The starting design is a 78-residue helical minibinder that lays its first and fourth helices against its target, a hemerythrin domain-containing protein from Chitinophagaceae.

Target sequence: MNEEKKPIKRSKELTPLSKEHHEGLLFGWKIKQGLKNGTDHALIARYIQWFWDNDLQMHFRKEEAILAPHLSGGNEWVQRMFADHAAIKVLVEQCAKTIDENSFIKLADAVHDHIRFEERILFPYAEKEIPAETLAAMFEELNKIDKKATWEDEFWMRK

Starting binder sequence: SREGREAALDFLDYMLESDEPEEMAHRKQLKEIYDAIASGDPAAKQLIIDLVKEVSGNGGSSTYKVMRAIEQDFVYEN

Structure prediction before any mutation:
Amino acid sequence: MNEEKKPIKRSKELTPLSKEHHEGLLFGWKIKQGLKNGTDHALIARYIQWFWDNDLQMHFRKEEAILAPHLSGGNEWVQRMFADHAAIKVLVEQCAKTIDENSFIKLADAVHDHIRFEERILFPYAEKEIPAETLAAMFEELNKIDKKATWEDEFWMRK
Amino acid sequence: SREGREAALDFLDYMLESDEPEEMAHRKQLKEIYDAIASGDPAAKQLIIDLVKEVSGNGGSSTYKVMRAIEQDFVYEN
Repeated sequence: MNEEKKPIKRSKELTPLSKEHHEGLLFGWKIKQGLKNGTDHALIARYIQWFWDNDLQMHFRKEEAILAPHLSGGNEWVQRMFADHAAIKVLVEQCAKTIDENSFIKLADAVHDHIRFEERILFPYAEKEIPAETLAAMFEELNKIDKKATWEDEFWMRK
Repeated sequence: SREGREAALDFLDYMLESDEPEEMAHRKQLKEIYDAIASGDPAAKQLIIDLVKEVSGNGGSSTYKVMRAIEQDFVYEN
């Protein structure tokens, strides 16, 4: 590994999770653009379920299984992470039931706020608390490629 | 619009913290765009357009996708 300095604020060891956050932020944006574009709500609901099944659920499982064990279980940020993950799962289920604008917006906002919380608060906390050797081992586990599915209907793009 | 401006700044703030190689390679341009949007500089729109064109050769990249979202929200929303 060369002597590459991380960007001003971020440890490279958590970047596999931060890379996945690109798609998570885009997820919320795509929902809102679909609503703005008048996209059929059934299509938006199918996209939400697809993203949960093929991306977001596994992202949460990695945080819970690989990151959280190295932090204090009593820590408020770790507890918030688990609480946010549970709340988002409930919102995904609600979107599938009600298939409506209000549920879609609530989910989009919850995912956005959760990702920003992780980037601004949880990850900096974790980088301070977890020893460097442990972070390096976590990086190897997190950096394994596992993304497989694609979604083709770009309903969020401007016509 | 105010919402488009805020969304663009949020995406850019995230991208400026990223160690994604393509985003690191364009860190200066991303910072210029951020500063231009934050200050209300009219150059911001052209800077966005220019960067989208520059990264378009890698059309599947997360960087390109986020820049297209910024362009849609900030440049063409009006």

All structures here are predictions, and every verdict on binding is computed from them rather than measured.

On the binder's first helix, Asp10 and Asp13 face a basic patch around target Arg116 and Arg120, while Phe11 and Tyr14 cover a surface that includes target His22, Leu25 and Trp29. The fourth helix runs along target Leu26, Trp29 and Gln33 and reaches the target's C-terminal loop. The binder's second helix and the loop before it add contacts near the target's N-terminal end. Each variant is compared with the baseline, the best design up to that point, which at first is the starting design.

What happens with A69M, which lengthens a fourth-helix alanine that rests against target Trp29?

The edit is predicted to impair binding. Met69 keeps the contact with Trp29 and reaches target Leu26, but binder Gln72 comes off Trp29. Binder Asp13 also loses its salt bridge to target Arg116, while Asp73 gains one to target Lys36. The longer side chain may disturb its neighbours more than its extra contact repays.

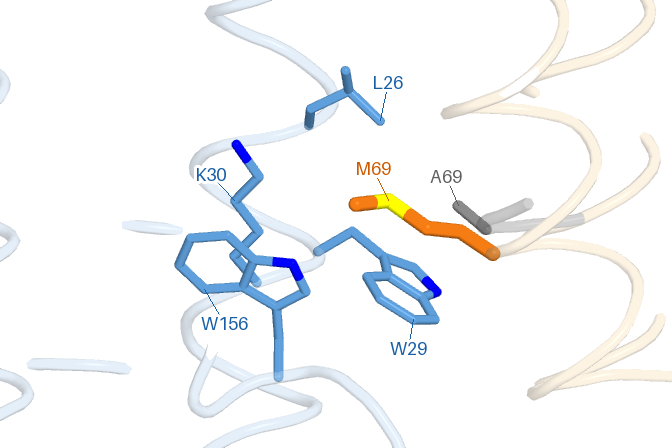
The A69M edit, with the old side chain in gray, the new one in orange, and target Leu26, Trp29, Lys30 and Trp156 in blue. Each close-up shows one of several predicted models, with close polar atoms joined by dashes; the text follows the consensus of the predictions, so the two can differ.

Binder Phe11, on the first helix, lies against target Leu25 and Trp29. How does F11L fare?

It brings a large predicted loss. Leu11 has no consistent contact with the target, and the binder shifts position. Leucine is hydrophobic too, so the likely problem is that it lacks the reach and broad face of an aromatic ring.

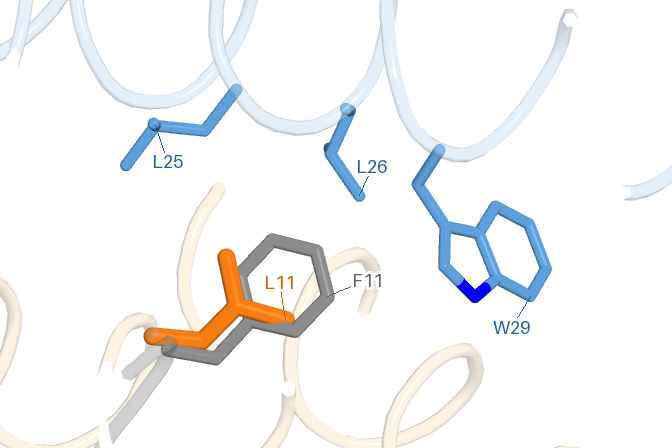
F11L beside target Leu25, Leu26 and Trp29.

What does S18A do, removing a hydroxyl from a binder loop residue that only grazes target His22?

The result is a predicted loss. Ala18 brushes His22 just as lightly, so the contacts do not explain the difference.

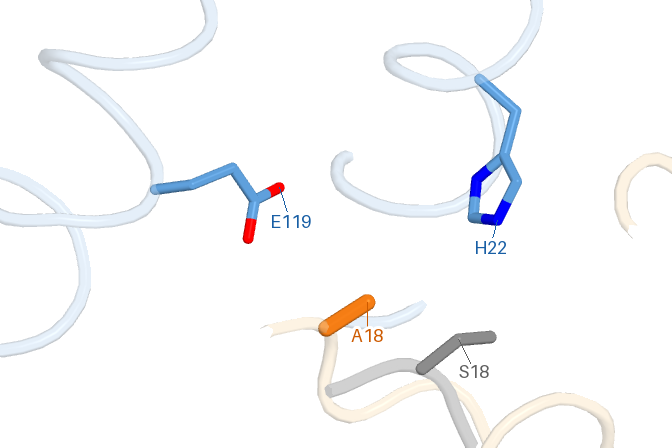
The binder's S18A edit near target His22 and Glu119.

On the first helix, Asp10 lies against target His112 and Arg116, with a hydrogen bond to the former and a salt bridge to the latter. What follows from D10F?

This variant is predicted to impair binding. Phe10 touches both residues and target Leu25 as well, but it makes neither polar interaction, and binder Tyr76 loses contact with target Arg158. Added hydrophobic surface seems a poor substitute for a negative charge beside this basic patch.

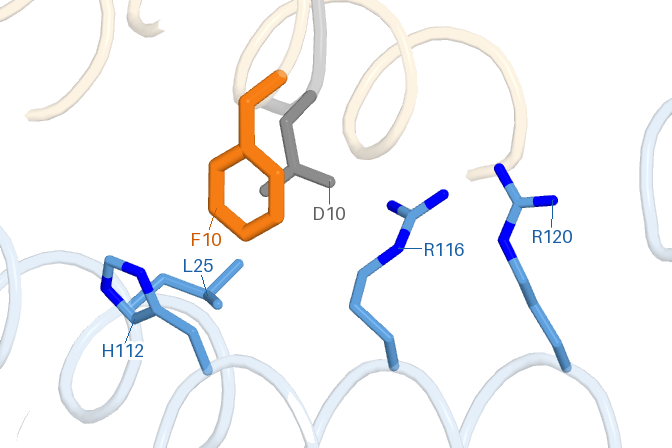
D10F among target Leu25, His112, Arg116 and Arg120.

How does A69V compare, placing a branched side chain where binder Ala69 meets target Trp29?

It gives a predicted loss. Val69 still touches Trp29, but binder Gln72 and Asp73 both lose their hydrogen bonds to target Gln33, and Tyr76 parts from target Arg158. As with methionine, extra bulk here probably keeps the end of the fourth helix from settling against the target.

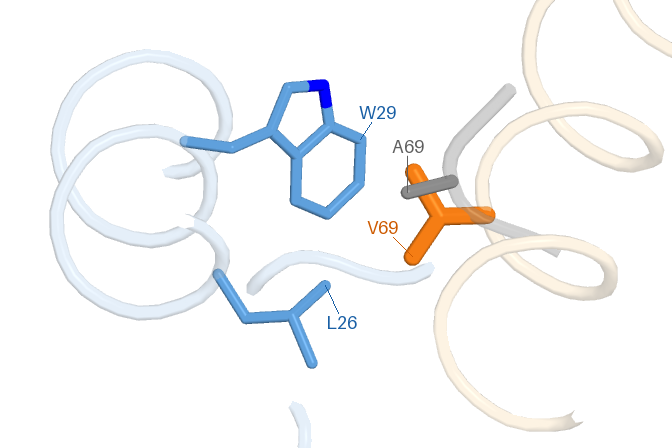
A69V next to target Leu26 and Trp29.

Gln72, on the fourth helix, touches target Trp29, Met157 and Arg158, and hydrogen bonds to target Gln33 and the backbone of Trp156 and Arg158. What is the effect of Q72D?

The predicted loss is large. The binder can no longer be placed reliably on the target, so there are no new contacts to describe. Aspartate is shorter than glutamine and its side chain cannot donate hydrogen bonds, which plausibly breaks a network linking the binder to both a target helix and the C-terminal loop.

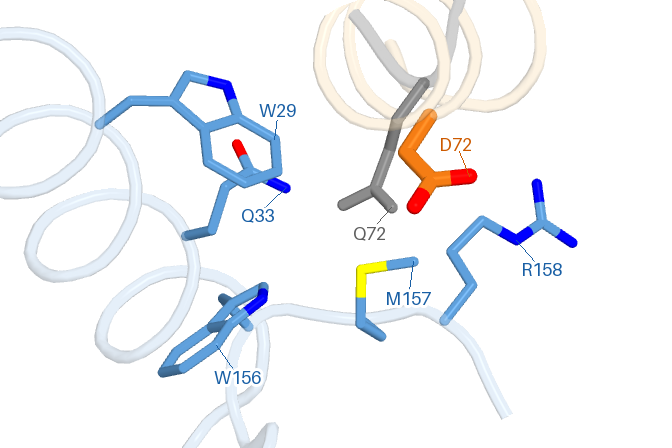
Q72D with target Trp29, Gln33, Trp156, Met157 and Arg158.

What comes of V66W, which puts tryptophan where the fourth helix's Val66 contacts target Leu26?

It is predicted to impair binding. Trp66 spreads across target His22, Leu25 and Leu26, but binder Phe11 loses Leu25 and binder Glu23 stops resting on His22. The double ring may be bulky enough to crowd other binder residues off the same surface.

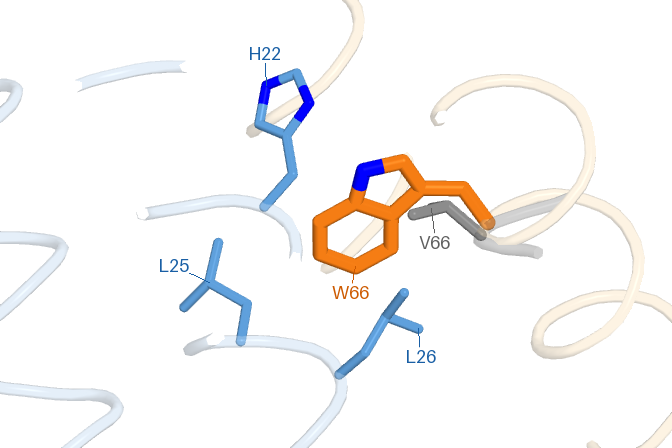
V66W against target His22, Leu25 and Leu26.

And what of V66F, which puts phenylalanine in place of that same valine beside target Leu26?

Here there is a large predicted gain, and V66F is carried forward in the baseline. Phe66 contacts target His22, Leu25 and Leu26. Elsewhere, binder Glu17 gains a salt bridge to target Lys5 and a backbone hydrogen bond with target Ile8, while binder Tyr14 gives up hydrogen bonds to target Ser18 and His22. Tryptophan reaches the same three residues as phenylalanine, so the difference probably lies in fit: a single ring seems to fill the space without crowding it.

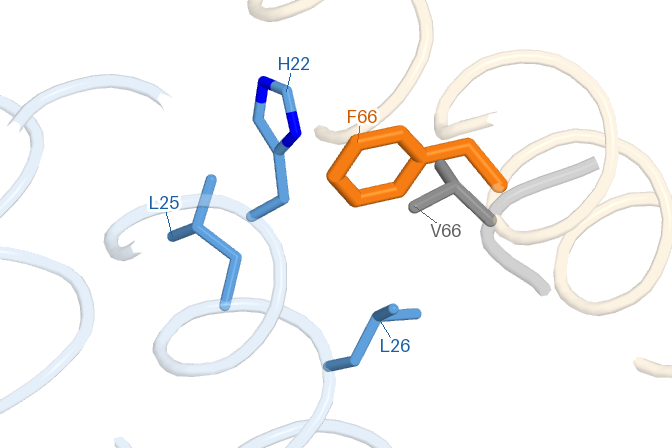
V66F against target His22, Leu25 and Leu26.

Arg27, on the binder's second helix, leans on target Pro7 and hydrogen bonds to the backbone of target Lys5. What does R27P do?

Predicted binding is essentially unchanged, and the edit is not kept. Pro27 makes no lasting target contact. Binder Asp19 and Glu20 lose some interactions, while binder Met24 and Ser62 gain contacts with target His22, so these changes may offset one another.

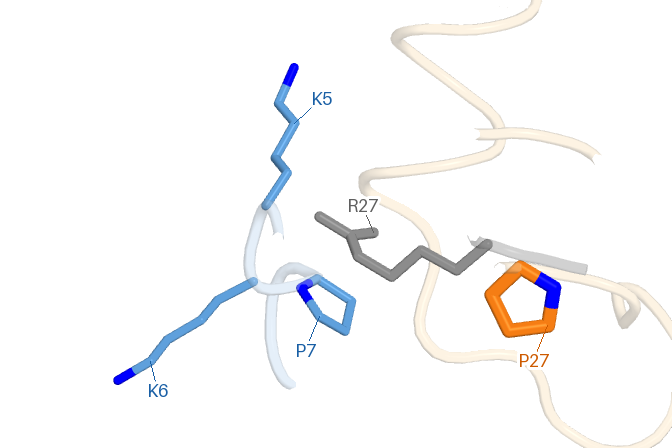
R27P near target Lys5, Lys6 and Pro7.

In the baseline, Glu17 on the first helix forms salt bridges with target Lys5, Arg116 and Arg120, and its backbone pairs with that of target Ile8. How does E17Y turn out?

A large predicted loss follows. Tyr17 lies against target Ile8 and Arg10, but the salt bridges and the backbone hydrogen bond are gone, and binder Asp19 slips off target Ile8 and Lys9. A neutral ring presumably cannot hold this cluster of positive side chains as a carboxylate does.

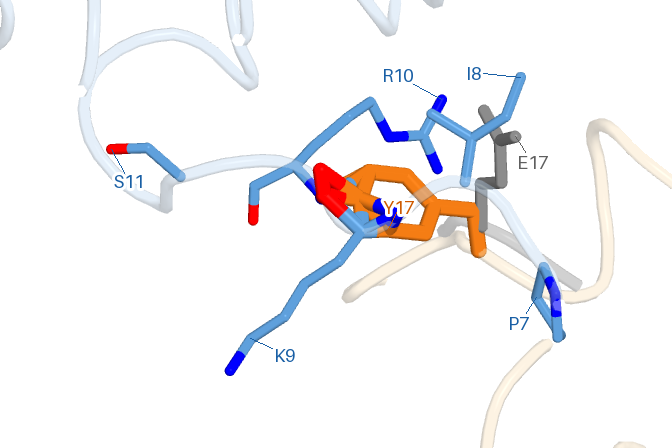
E17Y, with the old binder laid onto the new pose, beside target Pro7, Ile8, Lys9, Arg10 and Ser11.

What happens when Y14F removes the hydroxyl from a first-helix tyrosine that now sits against target His22, Leu25 and Arg116?

The edit is predicted to impair binding. Phe14 keeps the same partners, but binder Glu20 loses its links to target Lys19 and His22, and Asp19 leaves target Ile8. The hydroxyl has no hydrogen bond to the target in this baseline, so the residue's own contacts do not account for the result. The cost may be indirect, through the nearby binder loop.

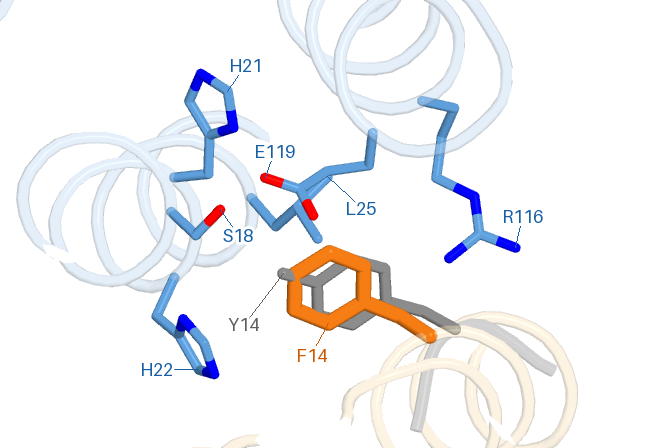
Y14F among target Ser18, His21, His22, Leu25, Arg116 and Glu119.

How does D10E fare, lengthening the first-helix acid that hydrogen bonds to target His112 and pairs with target Arg116?

It makes no real difference to predicted binding, and the baseline keeps aspartate. Glu10 reproduces both interactions, although binder Glu20 loses its salt bridge to target Lys19. Set beside D10F, this suggests that charge matters more here than exact length.

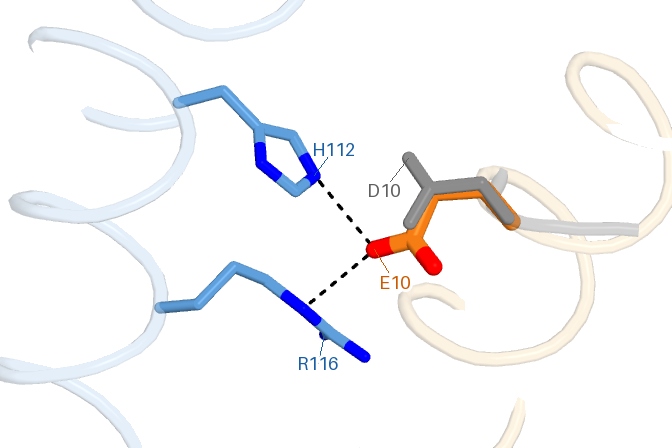
D10E facing target His112 and Arg116.

What if E17M puts a flexible, uncharged side chain in place of binder Glu17, the partner of target Lys5, Ile8, Arg116 and Arg120?

This is predicted to impair binding greatly. Met17 only skims target Ile8 and Glu119, and binder Asp13 loses its salt bridge to Lys5. Binder Tyr14 regains its hydrogen bonds to target Ser18 and His22, apparently without making up the difference. Since neither tyrosine nor methionine can stand in for glutamate, the negative charge is the likely requirement.

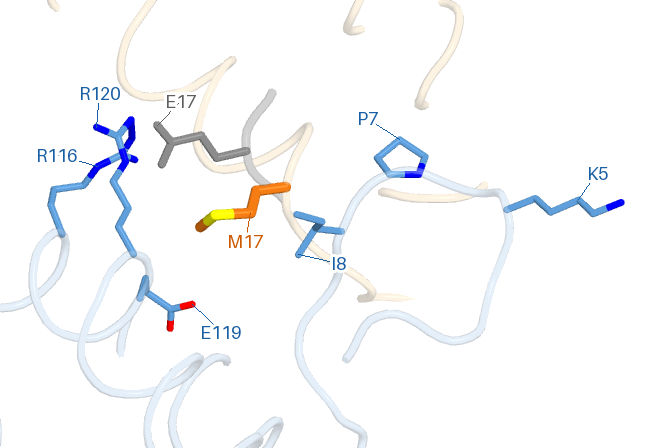
E17M with target Lys5, Pro7, Ile8, Arg116, Glu119 and Arg120.

A69G takes away the methyl group with which binder Ala69 touches target Trp29. What is the outcome?

Predicted binding stays about level, and alanine remains. Gly69 has only marginal contact with Trp29. Elsewhere, binder Ser62 gains a hydrogen bond to target His22 and Phe11 loses target Leu25. Together with the methionine and valine variants, made on the earlier baseline, this implies that position 69 mainly needs to be small.

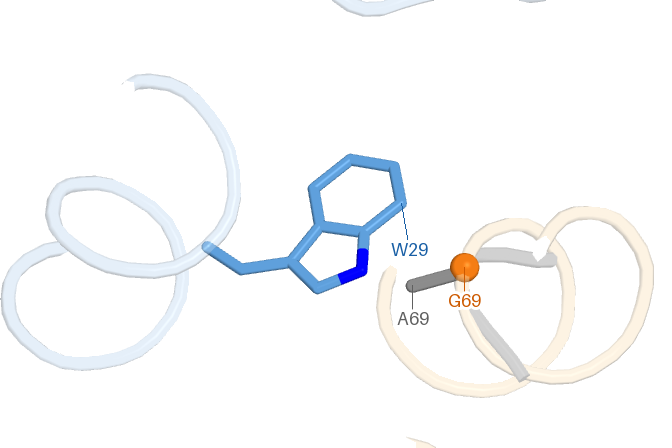
A69G beside target Trp29.

What does F11W do, enlarging the first-helix ring that in this baseline spans target Leu25, Leu26 and Trp29?

The prediction shows neither gain nor loss, so Phe11 stays. Trp11 covers the same residues, while binder Phe66 loses contact with Leu25 and Asp10 sits less closely against target His112. In light of F11L, the position appears to need an aromatic side chain but to accept either size.

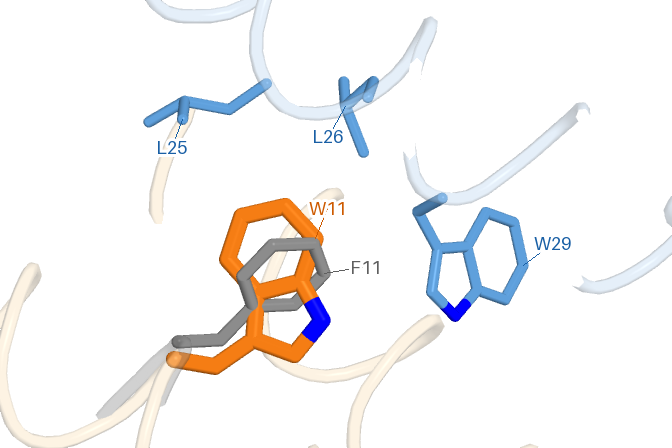
F11W beside target Leu25, Leu26 and Trp29.

Asp13, on the first helix, forms salt bridges with target Lys5, Arg116 and Arg120. How does D13E compare?

It leaves predicted binding much as it is and is not carried forward. Glu13 holds both arginines but not Lys5, and binder Lys31 picks up a contact with target Glu4. The long, flexible arginines can probably adjust to either acid.

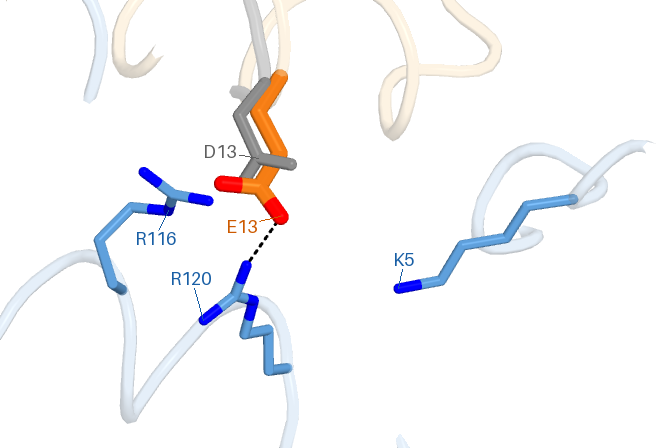
D13E facing target Lys5, Arg116 and Arg120.

The binder's Glu23, on the second helix, has no stable contact with the target in this baseline. What results from E23F?

The edit is predicted to improve binding, and it joins V66F in the baseline. Phe23 rests on target His22. Binder Ser62 gains a hydrogen bond to that histidine and Asp19 reaches target Pro7, while Glu17 packs less closely with target Ile8. The likely benefit is that an idle acid becomes a ring able to cover more of His22, alongside binder Tyr14 and Phe66.

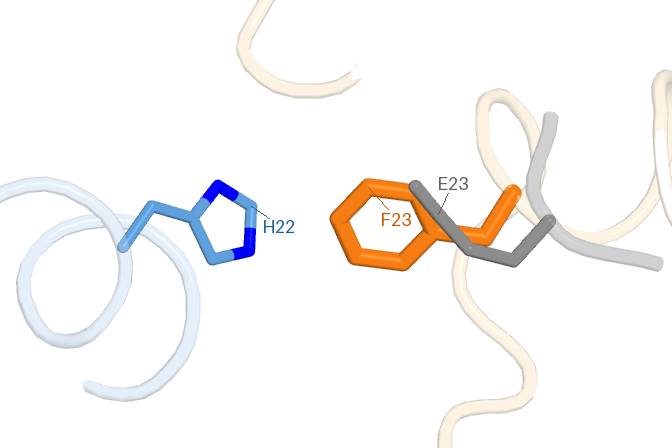
The binder's E23F edit next to target His22.

Lys65, on the fourth helix, pairs with the target's Glu23 and lies across target Leu26. What is the effect of K65R?

Predicted binding holds steady, and the baseline keeps lysine. Arg65 preserves both interactions but brings its positive charge near target Lys30, while binder Glu77 gains a salt bridge to target Lys36. Either basic residue seems to serve, with any new repulsion and attraction perhaps cancelling.

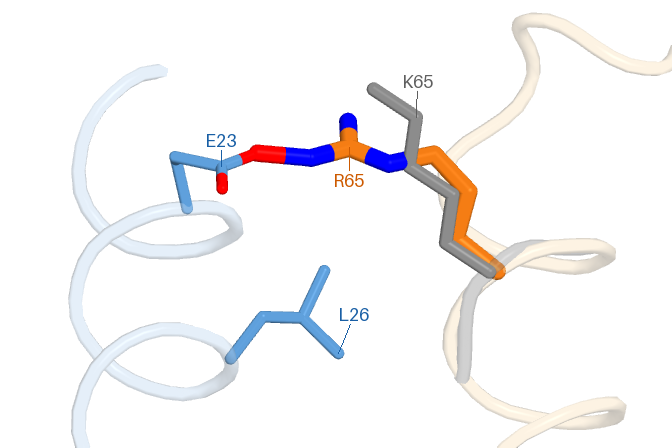
K65R with target Glu23 and Leu26.

The best design overall carries V66F and E23F, and shows a large predicted gain over the starting design, with a confidently modelled interface.

Its sequence: SREGREAALDFLDYMLESDEPEFMAHRKQLKEIYDAIASGDPAAKQLIIDLVKEVSGNGGSSTYKFMRAIEQDFVYEN

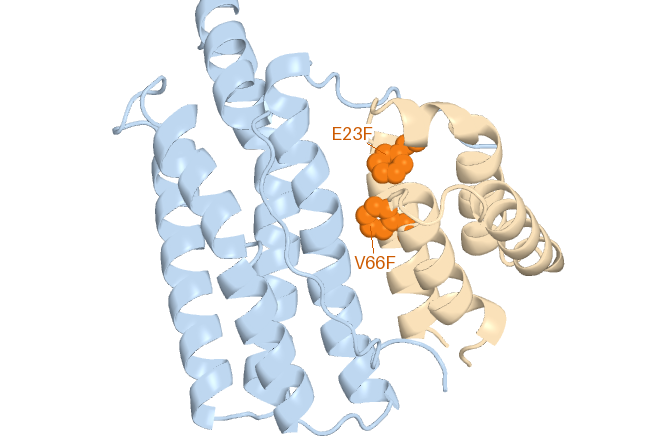
The whole final complex, with the target in pale blue, the binder in pale orange, and the side chains from V66F and E23F as orange spheres.

For this target, the predictions favor a binder that covers the strip of target His22, Leu25, Leu26 and Trp29 with aromatic rings: phenylalanine at binder positions 23 and 66, phenylalanine or tryptophan at 11, and tyrosine at 14. Beside that strip, they favor acids facing target His112, Arg116 and Arg120. Glutamate belongs at binder position 17, and either acid serves at 10 and 13. On the fourth helix, they favor keeping Gln72 for its hydrogen bonds to target Gln33 and the C-terminal loop, with alanine or glycine at 69. Lysine and arginine do equally well at 65, and serine is preferred to alanine at binder loop position 18.

The largest predicted losses come from replacing the ring at binder position 11 with leucine, removing the charge at 17, and putting aspartate at 72. The predictions also argue against a hydrophobic ring at 10, added bulk at 69 and tryptophan at 66. A larger side chain can touch more of this target and still lower predicted binding, so each new contact has to be weighed against those it displaces.